Designing a nanobody against an Owenia fusiformis EF-hand protein

The target is an EF-hand domain-containing protein from Owenia fusiformis.

Target sequence: MTGNAQDIPSEKKLRDFPITWLRKNLTIIIAHDIDHDGYPGYNDFMTIAQRLIKHGNVKGKAADDVIEFFRSYAKPPKDGARSEIMGKRSLGEFVTAAWKAEHNPGVIDLLRSKYSRMFKIFDLDSSGYITFDEYLVFWRVYDLDLRFAKMQFDYMDTDGDGKISEEEFVNAAVDYYTSLDADTPNRFYGPLINY

Starting nanobody, numbered sequentially rather than by an antibody scheme: QVQLVESGGGLVQAGGSLRLSCAASGYIDSILRIGWFRQAPGKEREGVAAMDWDDDDTLYADSVKGRFTISRDKGKNTVYLQMDSLKPEDTATYYCAAEVAQGSFWYTLQWGQGTQVTVSS

Modelled complex:
């Protein structure tokens, strides 16, 4: 299922990655690059949080939780300082980082935890499920083409009950990041960009 | 996950040299970059030198260029900081840090426990 970590090349070019996997990972990066500077950064994550609060009509402590969730991606580690020496990344370096992360089982557990937290944020009524109306908030937040939202919702709704469980949401997210299946219908961040 | 253990610190006269070592273990294939930071008393932690784990590209702070050299023994998963022409202002606790991938644009920094370098005048 996951590949061997020894297969991660240090100088792998974008064309050396499996094409559908590459398109999915480029789509993730583009969805998070709100200001289109080629680099998802602090301002991008704060814009995502602001959109979620607006489109989800989120108020009070719940809004604070949304802000803190997205701020945690830009916050430096405790006791550490951010340094230009640890550096900025090109698009190819972002893709290589994704490849390395996905072949480390400890990192996969962290990814699952992050999307479990994201599920709870988008479960606006705290029902334990995401309805289609709540799911549309996710698509608005990332500025995804809403015409395709129902198709992805139905793909994730494996028992056909009209709502998404935490397990369904997290499994779809992890599968989107990690699967090498060229024929996958998974469009967690909307239609795949052309490459 | 990734563990980092520094060694090689000590007391040295101005103009002298020291070589710091940082041994990496655990899930080291997830390391993107590894490097050295330092923190003098009362000051913020600052980057000193770093290198790409896979391809030896290096970066240096302006204050240490030409005096410090970062290098790696790929067979031992060990990164070195050769510090030459040491000055009293180089006195600090030196920390090894690794940038550990968590996704395309997510990472954490893993830190060693630090090693003291004291440069006497």

Every structure and outcome here is a computed prediction, and none has been confirmed by experiment.

Q: The binder's Trp106, in CDR3, rests against target Tyr73 and Tyr177. What does W106R do?

A: Predicted affinity rises, and this design becomes the incumbent, the best so far and the base for further changes. Arg106 stays against Tyr73 and hydrogen bonds to the backbone of target Ser72. Its long stem probably preserves some packing while its tip reaches a polar partner.

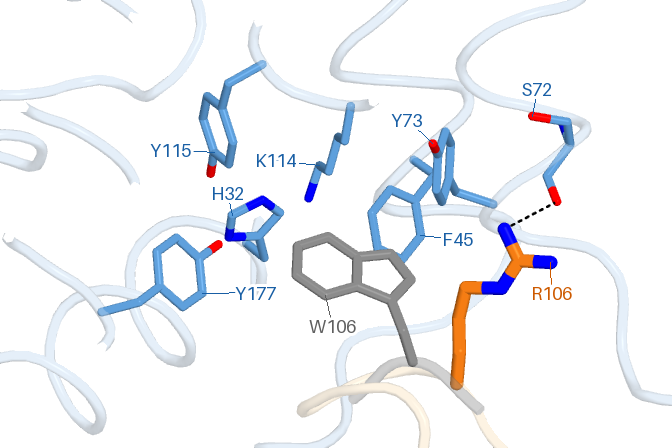
W106R near target Ser72, Tyr73 and Tyr177, with the old side chain gray, the new one orange and target residues blue. Throughout, dashed lines are the polar contacts of just the one model drawn; the text follows the consensus of the predictions, so the two can differ.

Q: Binder Ser104 grazes target Ile29, Phe94, Ala97 and Ala98. How does S104N fare?

A: It is a far poorer predicted binder and is dropped. No reliable binding arrangement emerges, but these nonpolar surroundings may offer a larger polar group too little to bond with.

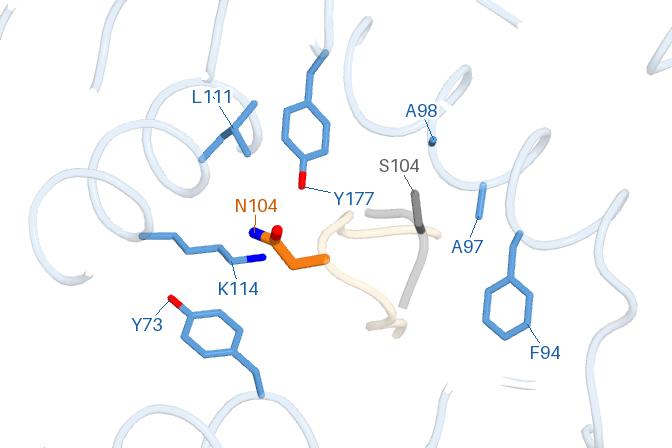
S104N laid onto the earlier design's pose, near target Phe94, Ala97, Ala98 and Tyr177.

Q: On the binder, Ser30 brushes target Lys100, Ile31 hydrogen bonds to it through the backbone, and Arg106 meets target Ser72 and Tyr73. What follows from S30D/I31E/R106Y?

A: Predicted affinity falls sharply, so the incumbent stays. The complex is too uncertain to read, and no single change can be blamed.

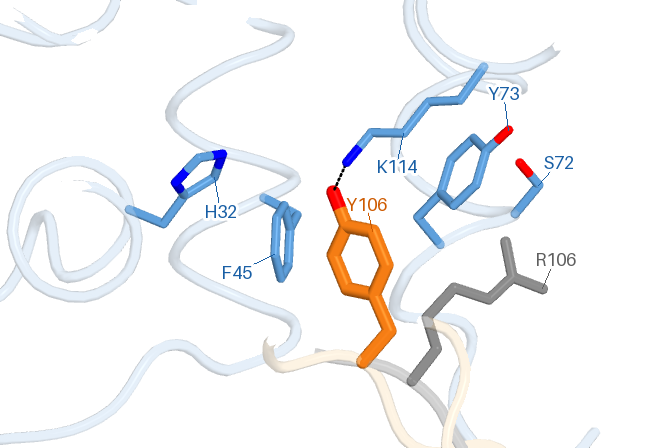
R106Y among target His32, Phe45, Ser72 and Tyr73.

Q: Binder Ile31 bonds to target Lys100, binder Leu32 lies against target Ala97 and Lys100, and binder Ser104 skims the patch around target Phe94. What about I31W/L32W/S104Y?

A: The set is computed to be highly unfavorable and is discarded. The binder cannot be placed with confidence. So much aromatic bulk may crowd the interface, though the step does not show where.

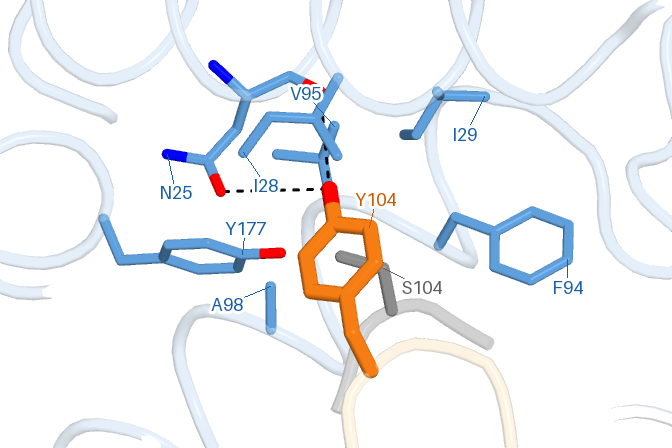
S104Y beside target Ile28, Ile29, Phe94 and Tyr177.

Q: Ser30, in the binder's CDR1, makes only light contact with target Lys100. What is the effect of S30R?

A: It is expected to hurt badly and is not kept. There is no dependable structure to inspect. The position may prefer a small residue, and a positive charge near Lys100 could add repulsion.

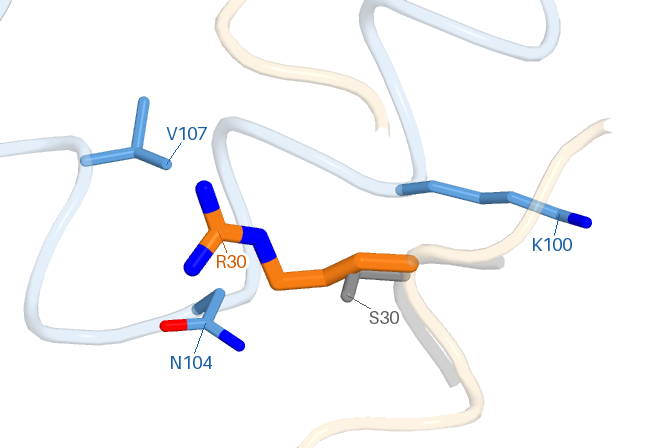
S30R near target Lys100, Asn104 and Val107.

Q: Binder Arg33 leans on target Met86 and forms a salt bridge with target Glu93. What happens with R33Y?

A: This is a better predicted binder and the new incumbent. Tyr33 lies against both residues and hydrogen bonds to Glu93. Binder Asp52 loses its close approach to the like-charged Glu93 and pairs with target Lys13, while binder Ala50 replaces binder Phe37 against Met86. The gain may reflect both a ring that suits methionine and these neighboring adjustments.

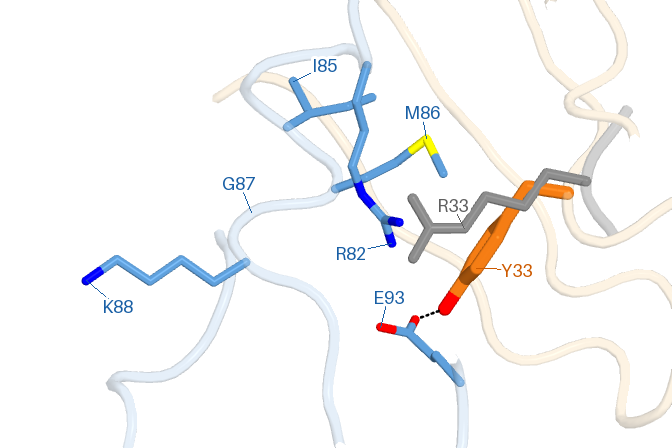
R33Y with target Arg82, Ile85, Met86 and Glu93.

Q: Binder Ser30 grazes target Lys100 and Asn104, and binder Gly103 just reaches target Ala97, Ala98 and Ala101. How does S30N/G103L compare?

A: Predicted affinity is about level, and the incumbent stands. Asn30 hydrogen bonds to target Asn104, and Leu103 settles against target Ala101, Val107, Leu110 and Leu111. Binder Ser104 gains a bond to target Lys114, while binder Leu32 loses target Thr96. The contacts do not explain the lack of benefit.

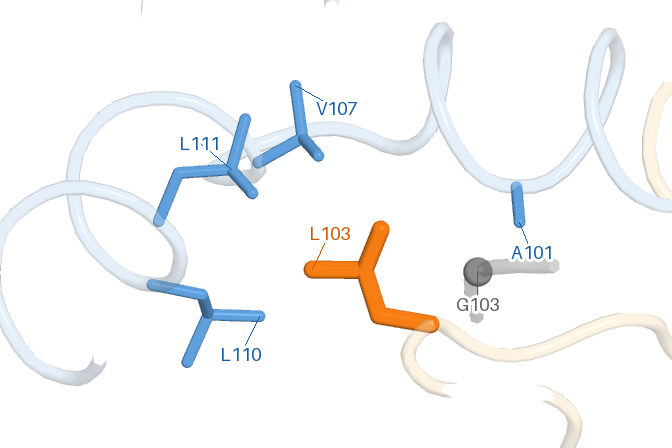
G103L beside target Ala101, Val107, Leu110 and Leu111.

Q: Binder Gln102 sits at the edge of target Ala101 and Val107. What does Q102I bring?

A: It is computed to be roughly neutral and is not adopted. Ile102 only skims those residues and target Leu110, and binder Tyr107 loses its packing with target Phe94. The position is probably too peripheral to bury a hydrophobic group.

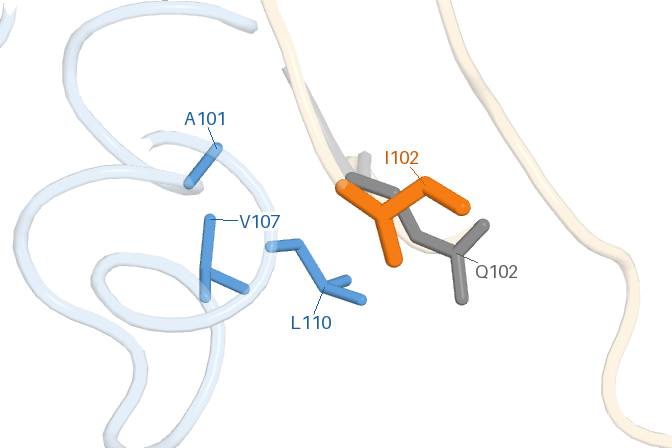
Q102I near target Ala101, Val107 and Leu110.

Q: Binder Ser104 lightly contacts target Asn25, Phe94, Ala97, Ala98 and Tyr177, while binder Leu109 rests on target Gly80. What comes of S104P/L109H?

A: The pair is expected to help, and both changes are carried forward. Pro104 fits against Ala98 and Tyr177, and His109 keeps Gly80 while hydrogen bonding to the backbone of target Ala81. Proline may supply compact nonpolar surface and stiffen the loop, but its share cannot be separated from that of histidine.

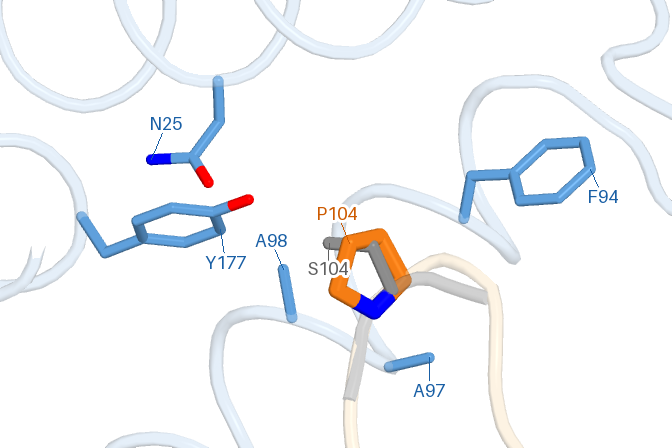
S104P among target Phe94, Ala97, Ala98 and Tyr177.

Q: Binder Leu32 sits against target Thr96 and Ala97, and binder Asp55, in CDR2, brushes target Ser10. How does L32D/D55H turn out?

A: Predicted affinity drops steeply, and neither change is kept. The model settles on no trustworthy complex. Burying a carboxylate where leucine sat could be costly, although the histidine may also contribute.

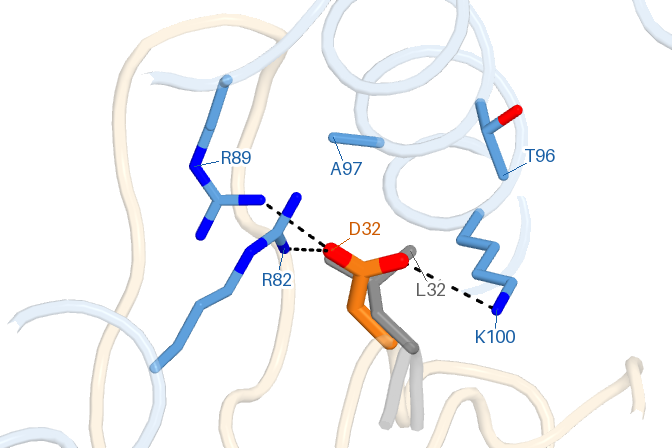
L32D near target Thr96, Ala97 and Lys100.

Q: Binder Leu32 touches target Thr96 and Ala97, binder Tyr33 engages target Met86 and Glu93, and binder Asp57 grazes target Pro9. What does L32F/Y33L/D57E do?

A: The result is a much poorer predicted binder, leaving the incumbent in place. Phe32 meets target Glu93, Thr96 and Lys100, Leu33 keeps Met86 without the bond to Glu93, and Glu57 finds no lasting partner. Binder Trp111 also loses its hydrogen bond to the backbone of target Asp79. Altered shapes in CDR1 may shift how the whole binder sits.

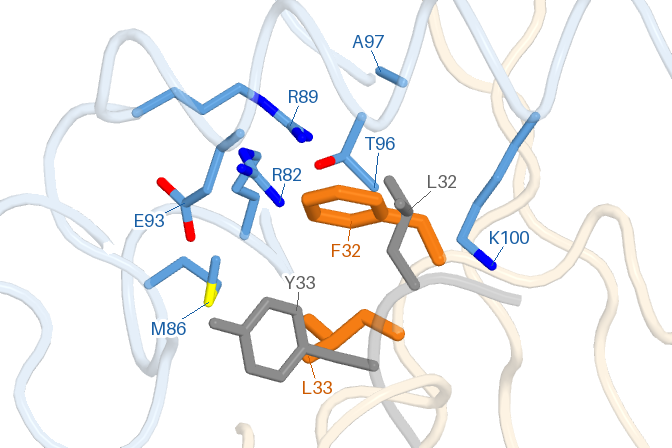
L32F/Y33L with target Met86, Glu93, Thr96, Ala97 and Lys100.

Q: With Pro104 now in the binder, its Gln102 skims target Ala101, Val107 and Leu110. How does Q102I fare in this setting?

A: Predicted affinity hardly moves, so glutamine stays. Ile102 makes the same faint contacts, and binder Pro104 trades target Ala98 for Leu111. Again, this side chain seems to matter little.

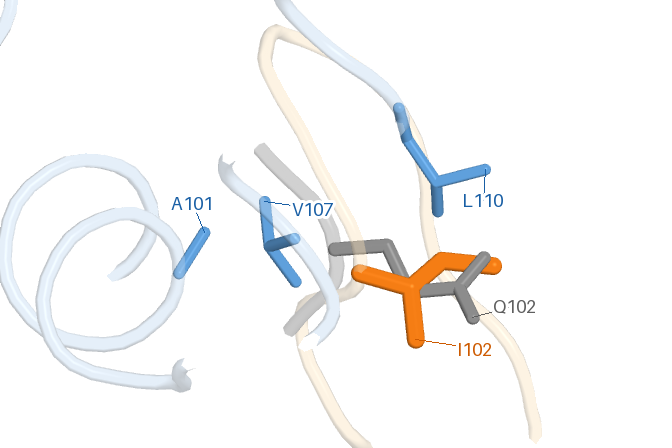
Q102I alongside target Ala101, Val107 and Leu110.

Q: Binder Ile31 has its backbone bond to target Lys100, and binder Asp55 just reaches target Ser10. What about I31N/D55K?

A: Together they are expected to hurt greatly and are set aside. No credible placement is found, so contacts cannot show whether losing isoleucine or reversing the charge matters more.

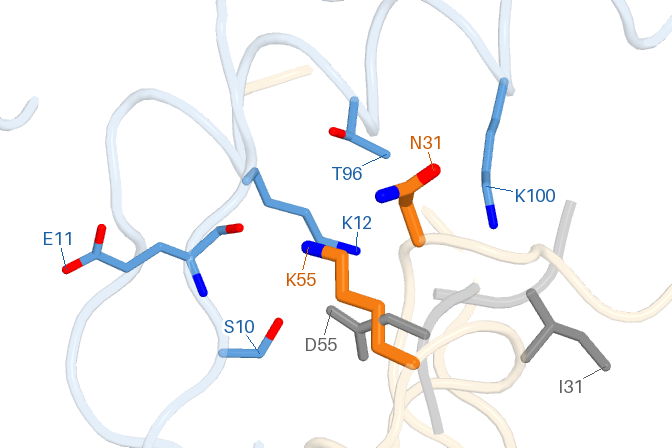
I31N/D55K laid onto the earlier design's pose, near target Ser10, Glu11, Lys12 and Lys100.

Q: Binder Ile31 and Asp55 still meet target Lys100 and Ser10, while binder Thr58 has no consistent target contact. What follows from I31E/D55N/T58S?

A: This step is computed to be strongly unfavorable, and the incumbent holds. Glu31 retains the backbone bond, Asn55 brushes target Glu11, and Ser58 stays unengaged, which leaves the loss unexplained. Ile31 may help shape CDR1, but it has not been changed alone.

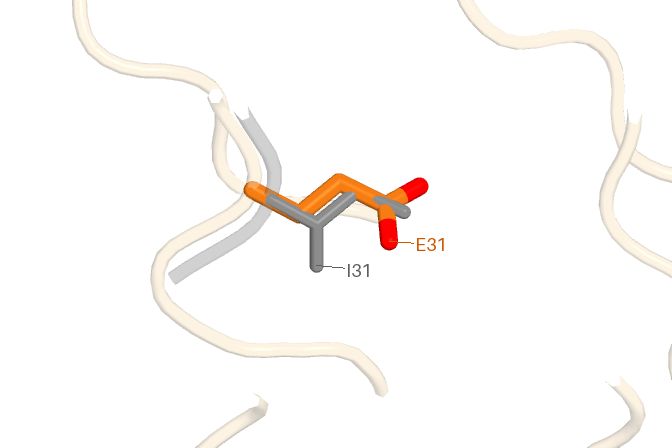
I31E, with no target residue close enough to be drawn.

Q: Binder Ser30 remains in light contact with target Lys100 and Asn104. What does S30N do by itself?

A: Predicted affinity falls, and the change is not kept. Asn30 rests against target Asn104, binder Phe37 and Trp111 reach target Ala81, and binder Tyr107 regains target Phe94. These additions do not account for the decline.

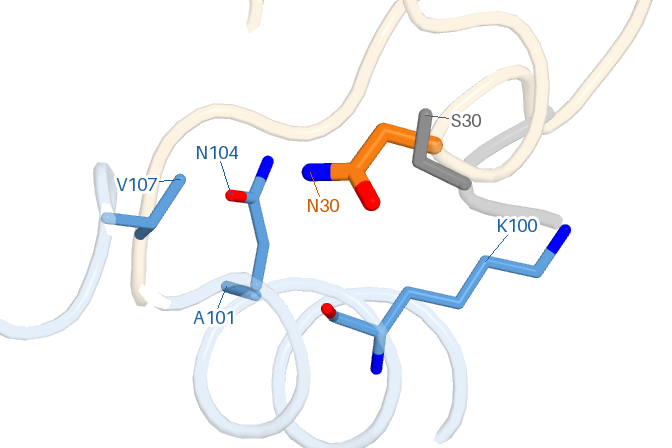
S30N near target Lys100, Ala101, Asn104 and Val107.

Q: Binder Ser30 grazes target Lys100 and Asn104, binder Ile34 has no regular target partner, and binder Ala101 lies on target Ala97. How does S30N/I34V/A101V compare?

A: It is a better predicted binder and becomes the incumbent. Val101 covers target Ala97, Lys100 and Ala101 and makes a backbone hydrogen bond to target Asn104, which also bonds to binder Tyr27. Asn30 stays marginal and Val34 unengaged. Among the costs, binder Tyr33 loses its bond to target Glu93, and binder Asp52 again approaches that like charge. Fuller packing by Val101 is a plausible source of the gain, especially as S30N alone is computed to be unfavorable, but neither valine is tested separately.

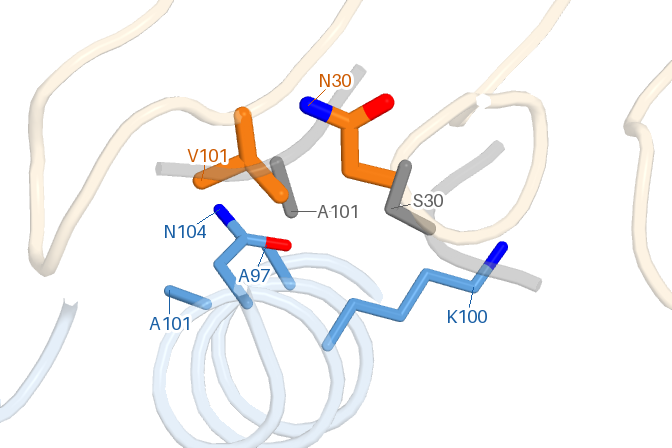
A101V/S30N with target Ala97, Lys100, Ala101 and Asn104.

The best design overall carries S30N/R33Y/I34V/A101V/S104P/W106R/L109H. It is a far better predicted binder than the start, and its interface is modelled with confidence.

Final sequence: QVQLVESGGGLVQAGGSLRLSCAASGYIDNILYVGWFRQAPGKEREGVAAMDWDDDDTLYADSVKGRFTISRDKGKNTVYLQMDSLKPEDTATYYCAAEVVQGPFRYTHQWGQGTQVTVSS

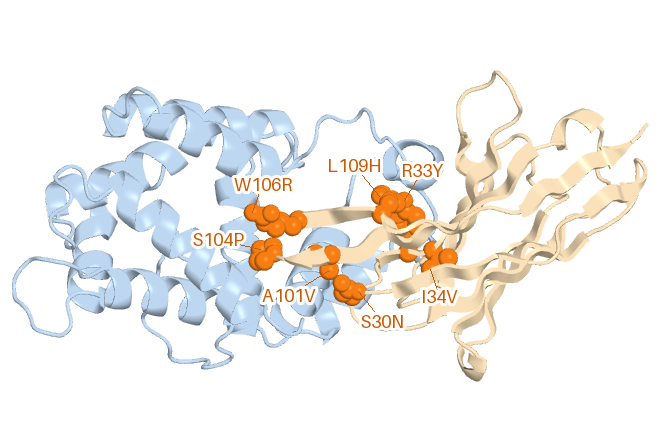
The whole final complex, with the target pale blue, the binder pale orange and side chains that differ from the start as orange spheres.

The predictions favor a CDR3 that combines nonpolar packing with well-placed polar groups. The binder's aromatic Phe105, never varied, sits among target Ile28, Ile29, His32, Pro40, Phe45 and Phe94. Compact nonpolar residues appear to suit the positions nearby, with binder Val101 on the target helix around Ala97 and binder Pro104 against target Leu111 and Tyr177. Both arrive alongside other changes, as does binder His109 beside target Ala81. The clearest support is for two changes tested alone: arginine at binder position 106, reaching target Ser72 and Tyr73, and tyrosine at binder position 33, which ends up against target Arg82 and Met86.

The favored design also retains binder Leu32 on target Ala97 and the backbone bond from binder Ile31 to target Lys100. Acidic side chains meet the target's positive charges, with binder Asp54 pairing with Lys100 and binder Glu99 with Arg82 and Arg89. The binder's hydrophobic Phe37, Ala50 and Leu59 cover the target patch around Ile85 and Met86.

The predictions disfavor asparagine at binder position 104 and arginine at 30, where asparagine is tolerated only in combination. Every step that replaces binder Ile31, Leu32 or Asp55 is expected to hurt greatly, so these are best left alone, although none is tested in isolation. Extra hydrophobic bulk at binder positions 102 and 103 brings no evident predicted gain in the steps tried, even where it adds contacts.